The target is DNA-packaging protein, and the sequence used may be one domain of it.

Target sequence: MDFLAKVKTALGITSDYMDDLLSVYIDEVKQYMLGAGVDPMVVESEKSTGCIIRGVADLWNYGKGDATLSPYFRERVVQLCREDA
Starting binder, a nanobody numbered sequentially along the chain: QVQLVESGGGLVQAGGSLRLSCAASGATSSLLYYTWFRQAPGKEREFVAAVWKVRGVTTYLPSVKGRFTISRDNAKNTVYLQMSSLKPEDTAVYYCGGGEHLEVDDDDDILYWGQGTQVTVSS

The predicted pose of the binder on its target:
């Protein structure tokens, strides 16, 4: 599934200049989800959209401080581990 | 505070090459990326290229993609713009910038600017 457009919409990004950076972040979030035990088919499904958006927002670090994955994001990953595609 | 100083501009014939440098000093650890913008007389300042510190991701204005390369030397705290296959329409003052916010191509989001270096491409 192509998450780039959904991530851009959720973050309010209209320019194409950030596409390559956002794709790197999307891939990093997906790798975290896979490593945590989320089914690969679930990772690529609509069920993962909100989790991927949150993870990318965490890595983008809109506020001051380290770019770290939030407790909310980690909770959603655990819930997705129970999902079937 | 961050100071940016550009160099390497000059006069060059069409088809030629130049390398611009941008020496960064001060509190540069807070910056997320460096960028180059340019401004021709009577025109608005336009985005040319950016390099994010994360993974060294780069992006370019479509009309310069394939001809210009932005790069960064972390040890020297210096950003370069290698320009090749130069055209008269590349004539402009080139500005180095640094930012901490989301969009690299919005000059209102750039926190620090250099003084600019003139590039003139003759036909």

Every structure and every binding outcome described here is computed, not measured, and any of them could be mistaken.

The first candidate carries three swaps into the starting design, which serves as the parent: p.Arg55Ser in CDR2, with p.Glu103Ile and p.Asp105Asn in CDR3. In this variant, the binder's hold on the target is predicted to be far weaker. In the parent, Arg55 forms a salt bridge with the target's Glu28, Glu103 lies against Met18, and Asp105 hydrogen-bonds to Ser15 while resting on Tyr17. None of the three replacements can be placed reliably in the model, so their new contacts are unknown. One likely factor is that serine, being uncharged, cannot keep the salt bridge to Glu28, but the three swaps cannot be told apart. The starting design remains the parent.

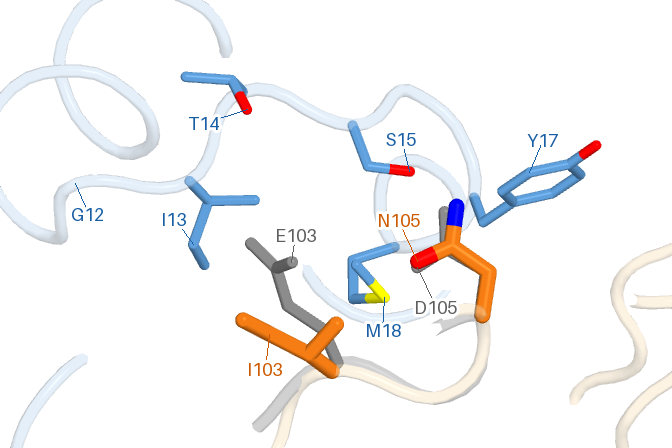
Close-up of p.Asp105Asn and p.Glu103Ile laid onto the parent's pose, with the old side chains gray, the new ones orange and target residues, including Ser15, Tyr17 and Met18, blue. Throughout, dashed lines are the polar contacts of just the one model drawn; the description keeps to bonds found in a majority of the models.

The next candidate combines p.Leu32Arg in CDR1 with p.Leu102Pro and p.Glu103Tyr in CDR3. Together they may render the binder, relative to the parent, more potent at binding the target. Leu32 has no steady contact with the target, whereas Arg32 is modelled hydrogen-bonding to Tyr25 and to the backbone of Leu59 and Trp60. Pro102 stays against Trp60, as Leu102 did. Tyr103 keeps the contact with Met18 and adds Ile13 and Trp60. The unchanged Arg55 also gains a salt bridge with Asp27. A plausible contributor is that arginine brings polar, charged groups that leucine lacks, though the gain belongs to the trio and no single swap can claim it. All three are carried forward in the new parent.

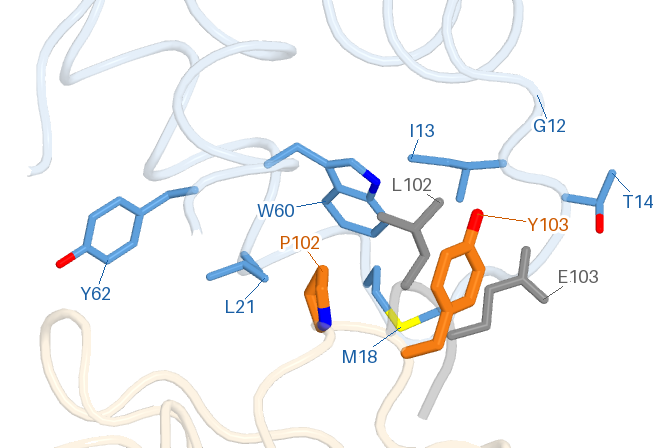
Close-up of p.Glu103Tyr and p.Leu102Pro, with target residues including Ile13, Met18 and Trp60.

A single swap follows at the same CDR3 position: p.Tyr103Thr. Compared with the parent, it is predicted to enhance affinity for the target. On paper this looks like a loss, because Tyr103 rests on Ile13, Met18 and Trp60, while Thr103 only grazes Met18 and Trp60. Elsewhere, however, the binder's His101 now lies against Trp60. The smaller threonine may simply leave His101 room to reach that tryptophan. Thr103 is carried forward.

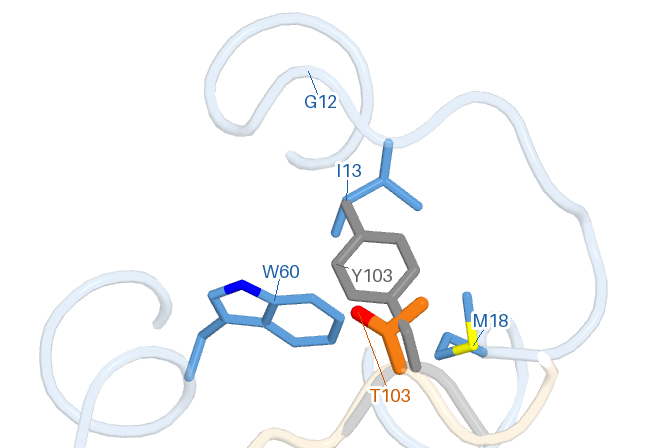
Close-up of p.Tyr103Thr, with target residues Gly12, Ile13, Met18 and Trp60.

Another candidate takes p.Val57Leu and p.Thr59Ile in CDR2 together with p.Pro102Glu in CDR3. Bottom line on this set: much poorer predicted binding. In the parent, Val57 sits against Asp20, Thr59 hydrogen-bonds to the backbone of Tyr17 and rests on its side chain, and Pro102 lies against Trp60. The model gives no trustworthy position for any of the new residues. Isoleucine has no polar side-chain group with which to replace threonine's hydrogen bond, which may be part of the problem, but the swaps are not separated. The parent stands.

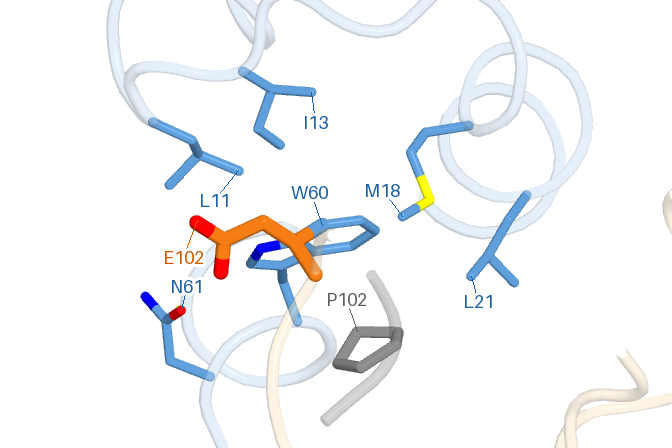
Close-up of p.Pro102Glu, with target residues including Met18, Leu21, Trp60 and Asn61.

A triple change is then made to the binder: p.Arg55Tyr in CDR2, and p.Thr103Tyr and p.Val104Ile in CDR3. The expected outcome for binding is a steep decline. Arg55 in the parent rests on Val24 and forms salt bridges with both Asp27 and Glu28. Tyr55 touches Val24 and Tyr25 and keeps only a hydrogen bond to Glu28. Tyr103 lies against Ile13 and Met18, and Ile104 makes slight contact with Tyr17 and Met18, where Val104 grazed Met18 alone. Three unchanged residues also lose contacts: Trp52 with Met18, Thr59 with Tyr17, and His101 with Trp60. Neutral tyrosine cannot form arginine's salt bridges, which probably contributes, though the share of each swap is unknown. The parent is kept.

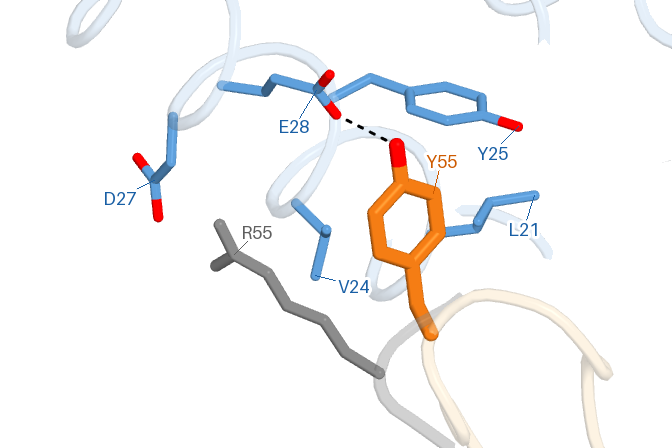
Close-up of p.Arg55Tyr, with target residues Leu21, Val24, Tyr25, Asp27 and Glu28.

CDR2 is altered again with p.Val57Leu and p.Thr59Leu, alongside p.His101Phe in CDR3. Once this variant is considered, binding to the target is expected to decrease greatly relative to the parent. The side chains being replaced contact Asp20, Tyr17 and Trp60 respectively, with Thr59 also hydrogen-bonding to the backbone of Tyr17. No dependable arrangement emerges for the replacements. As with isoleucine, leucine at 59 cannot make a side-chain hydrogen bond, a possible but unisolated cause. The parent does not change.

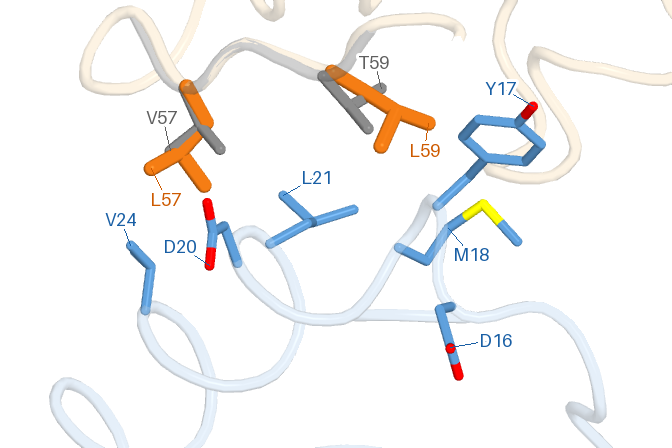
Close-up of p.Val57Leu and p.Thr59Leu laid onto the parent's pose, with target residues including Tyr17, Asp20, Leu21 and Val24.

The next swap, p.Leu111Asp, lies near the end of CDR3, away from the target. In this variant, the binder's hold on the target is predicted to be far weaker. Neither Leu111 nor Asp111 has a steady target contact, yet Pro62 and Asp105 both lose their packing against Tyr17. Putting a charge in place of a greasy side chain may disturb the binder itself, but the contacts do not establish this. Leu111 is retained.

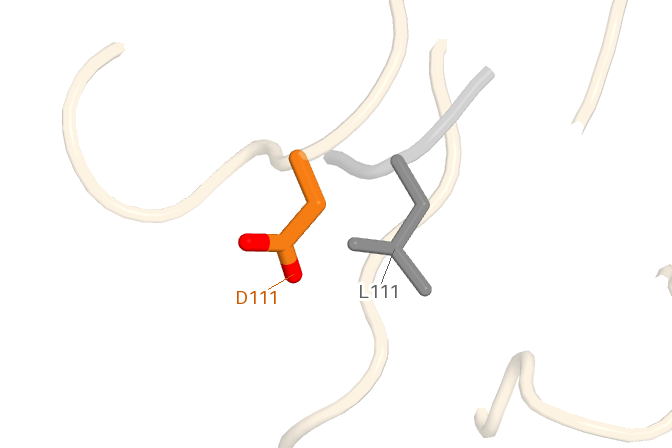
Close-up of p.Leu111Asp, with no target residue near enough to be drawn.

At the CDR2 position that meets Tyr17, p.Thr59Asp is tested alone. It may render the binder, relative to the parent, far less potent at binding the target. Thr59 offers a neutral, polar side chain that hydrogen-bonds to the backbone of Tyr17 and rests against that residue. Asp59 has no reliable modelled placement. Its negative charge would probably be unwelcome near the target's Asp16, Asp19 and Asp20. Here the decline belongs to one swap, and Thr59 stays.

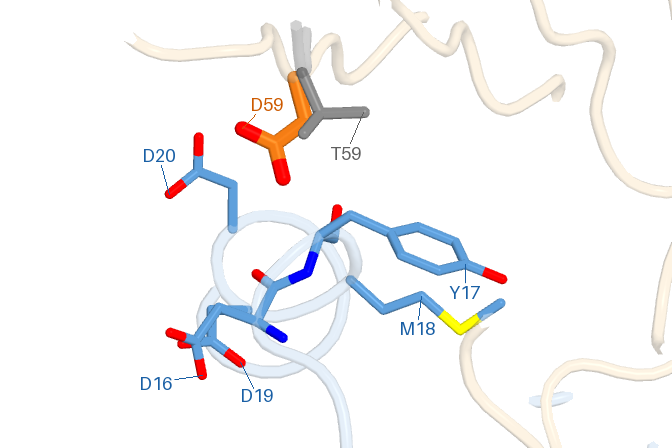
Close-up of p.Thr59Asp, with target residues Asp16, Tyr17, Met18, Asp19 and Asp20.

Three positions change in the following candidate: p.Arg32Asn in CDR1, p.Arg55Asn in CDR2 and p.Pro102Phe in CDR3. Compared with the parent, the set is predicted to reduce affinity for the target sharply. It replaces Arg32, which hydrogen-bonds to Tyr25 and the backbone of Leu59 and Trp60; Arg55, which pairs with Asp27 and Glu28; and Pro102, which rests on Trp60. The new side chains have no confident positions. Removing two positive charges at once is a likely handicap, but the effect of phenylalanine cannot be separated from it. The parent is unchanged.

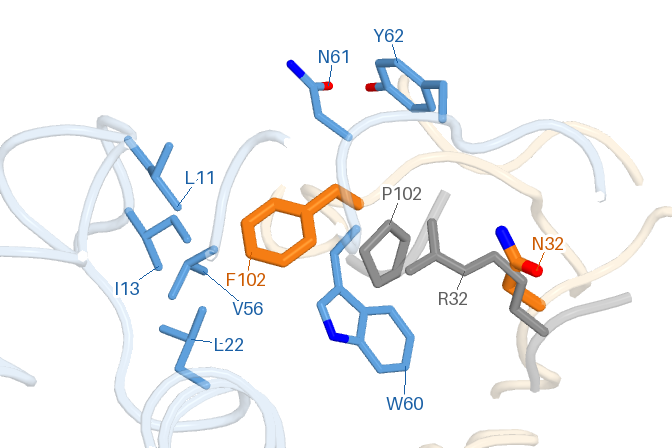
Close-up of p.Pro102Phe and p.Arg32Asn, with target residues including Ile13, Trp60, Asn61 and Tyr62.

One of those swaps is now examined by itself: p.Arg55Asn. Bottom line: poorer predicted binding, though the drop is less severe than for the triple. Arg55 contacts Val24 and makes salt bridges with Asp27 and Glu28, whereas Asn55 retains only a faint touch on Val24. Asparagine is shorter and uncharged, so the lost charge pairing is the likely reason. Arg55 remains in the parent.

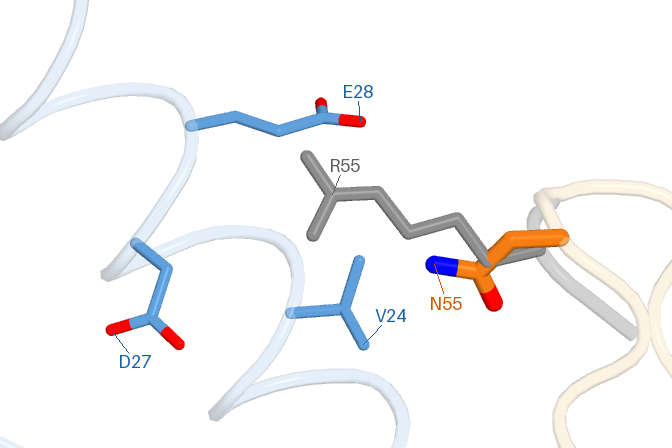
Close-up of p.Arg55Asn, with target residues Val24, Asp27 and Glu28.

In CDR1, beside Arg32, a change is made to the binder: p.Tyr33Ala. The predicted outcome for binding is an improvement. Neither the tyrosine nor the alanine has a steady contact with the target, and no other contact change accompanies the swap. The contacts therefore leave the gain unexplained. Ala33 is carried forward, giving a new parent.

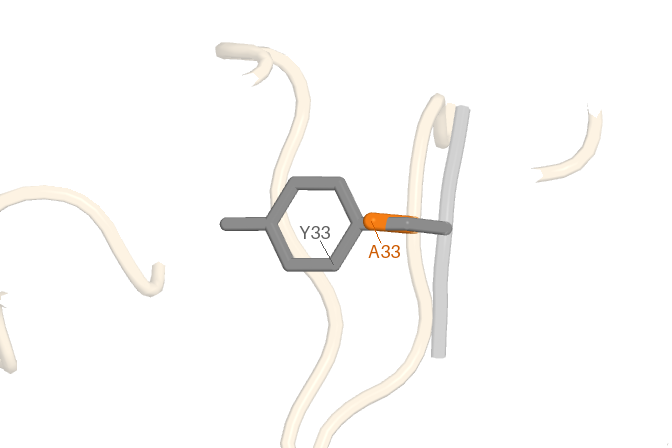
Close-up of p.Tyr33Ala, with no target residue near enough to be drawn.

Position 103 in CDR3 is revisited with p.Thr103Tyr. Once this variant is considered, binding to the target is expected to decrease greatly relative to the parent. Tyr103 packs more fully against Met18 and Trp60 than Thr103, which only skims them, but His101 loses its place on Trp60. The bulky tyrosine may crowd out the histidine, in keeping with the earlier swap in the opposite direction. Thr103 is kept.

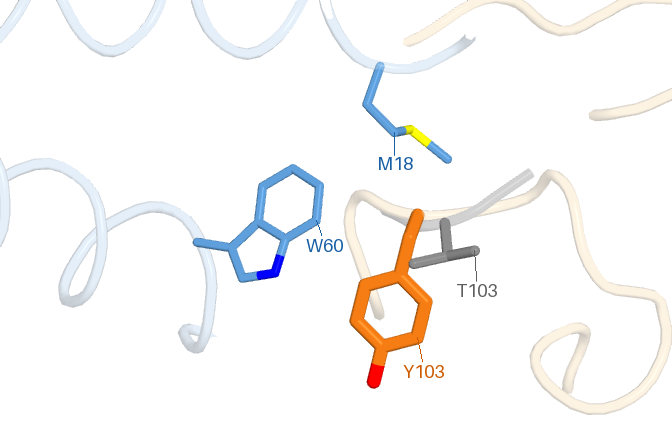
Close-up of p.Thr103Tyr, with target residues Met18 and Trp60.

Two residues further along CDR3, p.Asp105Tyr is tried. In this variant, the binder's hold on the target is predicted to be much weaker. Asp105 hydrogen-bonds to Ser15 and lies on Tyr17. Tyr105 packs against Ser15, Tyr17 and Met18 but no longer makes the hydrogen bond. Val57 also gains contact with Leu21, and Thr103 with Trp60. The added packing evidently does not compensate in the prediction; losing the small, charged aspartate and its hydrogen bond may matter more. Asp105 stays.

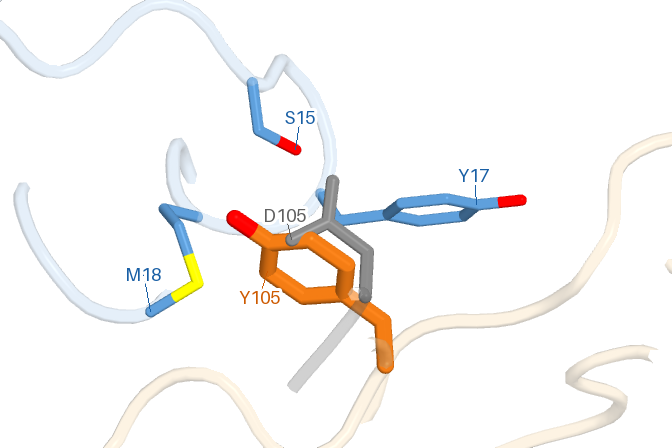
Close-up of p.Asp105Tyr, with target residues Ser15, Tyr17 and Met18.

Between those two positions, p.Val104Glu introduces a charge. It may render the binder, relative to the parent, far less potent at binding the target. Val104 makes only light contact with Met18, and Glu104 cannot be positioned with confidence. A negative charge is probably a poor match for this greasy methionine. Val104 is retained.

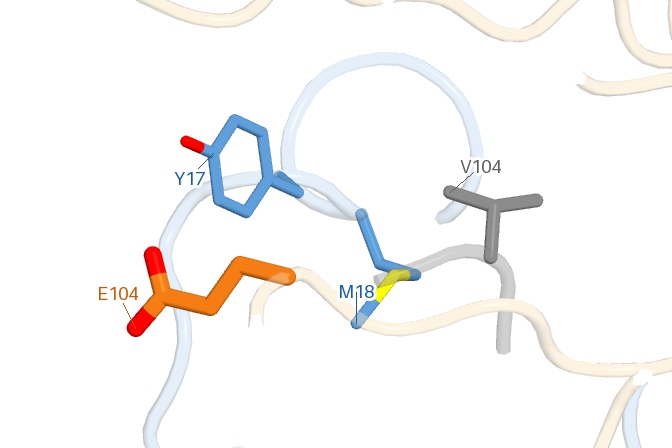
Close-up of p.Val104Glu laid onto the parent's pose, with target residues Tyr17 and Met18.

A further candidate joins p.Arg32Gln in CDR1, p.Val54Pro in CDR2 and p.Asp105Asn in CDR3. Compared with the parent, this trio is predicted to reduce affinity for the target substantially. Arg32 and Asp105 supply hydrogen bonds, the former to Tyr25 and the backbone of Leu59 and Trp60, the latter to Ser15, while Val54 rests on Tyr25. None of the replacements has a settled pose. Glutamine and asparagine both remove charge, which may weaken the polar contacts, but the trio gives no way to apportion the loss. The parent holds.

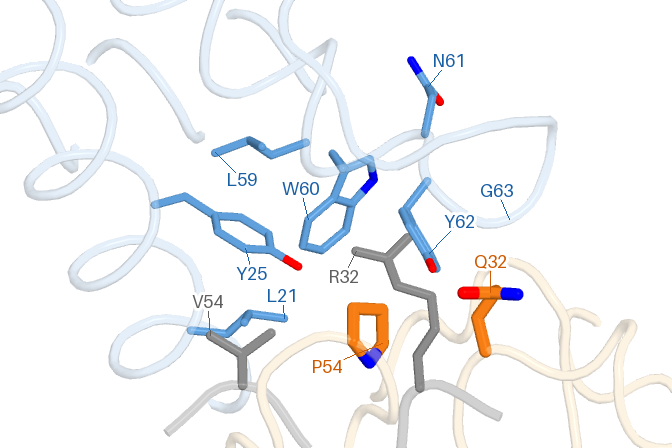
Close-up of p.Arg32Gln and p.Val54Pro, with target residues including Tyr25, Leu59, Trp60 and Asn61.

Another triple places p.Arg55Ser in CDR2 with p.Pro102Ala and p.Thr103His in CDR3. Bottom line on this combination: much poorer predicted binding. The parent's Arg55 contacts Val24 and pairs with Asp27 and Glu28, Pro102 rests on Trp60, and Thr103 grazes Met18 and Trp60. The replacements are not confidently placed. Loss of the positive charge at 55 is a likely contributor, with the other two effects unresolved. The parent is not replaced.

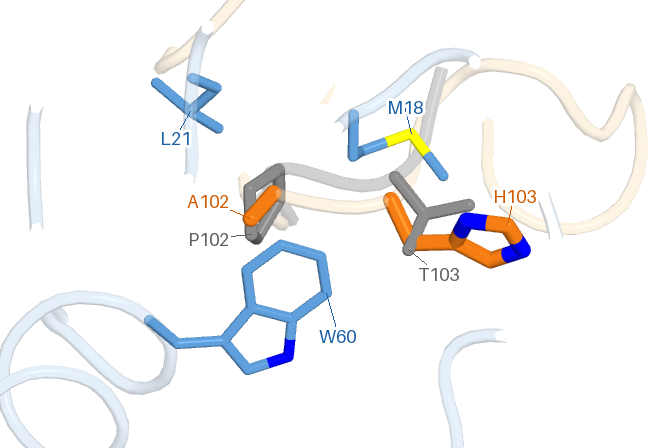
Close-up of p.Thr103His and p.Pro102Ala laid onto the parent's pose, with target residues Met18, Leu21 and Trp60.

The best design overall is therefore the parent carrying Arg32, Ala33, Pro102 and Thr103, and it is predicted to bind far better than the starting nanobody.

Final binder: QVQLVESGGGLVQAGGSLRLSCAASGATSSLRAYTWFRQAPGKEREFVAAVWKVRGVTTYLPSVKGRFTISRDNAKNTVYLQMSSLKPEDTAVYYCGGGEHPTVDDDDDILYWGQGTQVTVSS

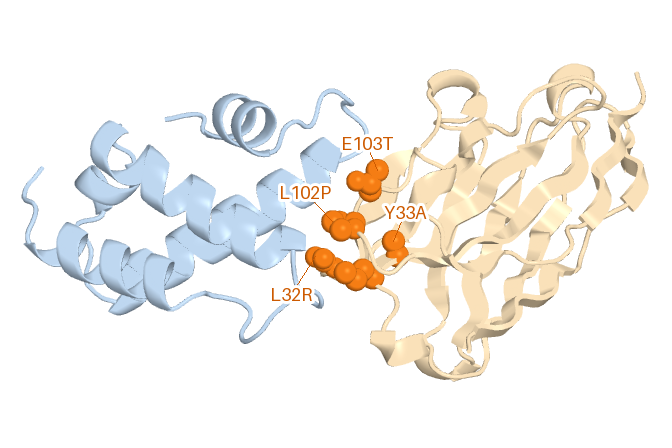
The whole final complex, with the target pale blue, the binder pale orange and the side chains that differ from the start shown as orange spheres.

The predictions favor a binder that meets this target's acidic and aromatic features with matching chemistry. Position 55 calls for a long, positive side chain facing Asp27 and Glu28: asparagine alone is predicted to weaken binding, and serine and tyrosine appear only in poorer combinations. Arginine at 32 looks useful for reaching Tyr25 and the backbone of Leu59 and Trp60, but it arrived with other swaps, and its replacements were never tested alone.

Around Tyr17, position 59 suits a small, neutral, polar threonine; aspartate alone fares badly, and leucine and isoleucine occur only in losing sets. Position 105 favors aspartate, which reaches Ser15, over bulky tyrosine; asparagine remains unisolated.

Near Trp60, threonine at 103 is preferred to tyrosine in both directions tested, apparently leaving space for His101. Proline at 102 also contacts Trp60, but its own contribution is unproven. Glutamate at 104 is best avoided beside Met18. Phe47, Trp52 and Pro62 add packing but were never varied, while changes at Val54 and Val57 were tried only in combinations.

Finally, residues without target contacts still matter: alanine at 33 is favored over tyrosine, and aspartate at 111 is strongly disfavored. More contact is not automatically better, and a swap should be judged by what its neighbors lose as well as by what it touches.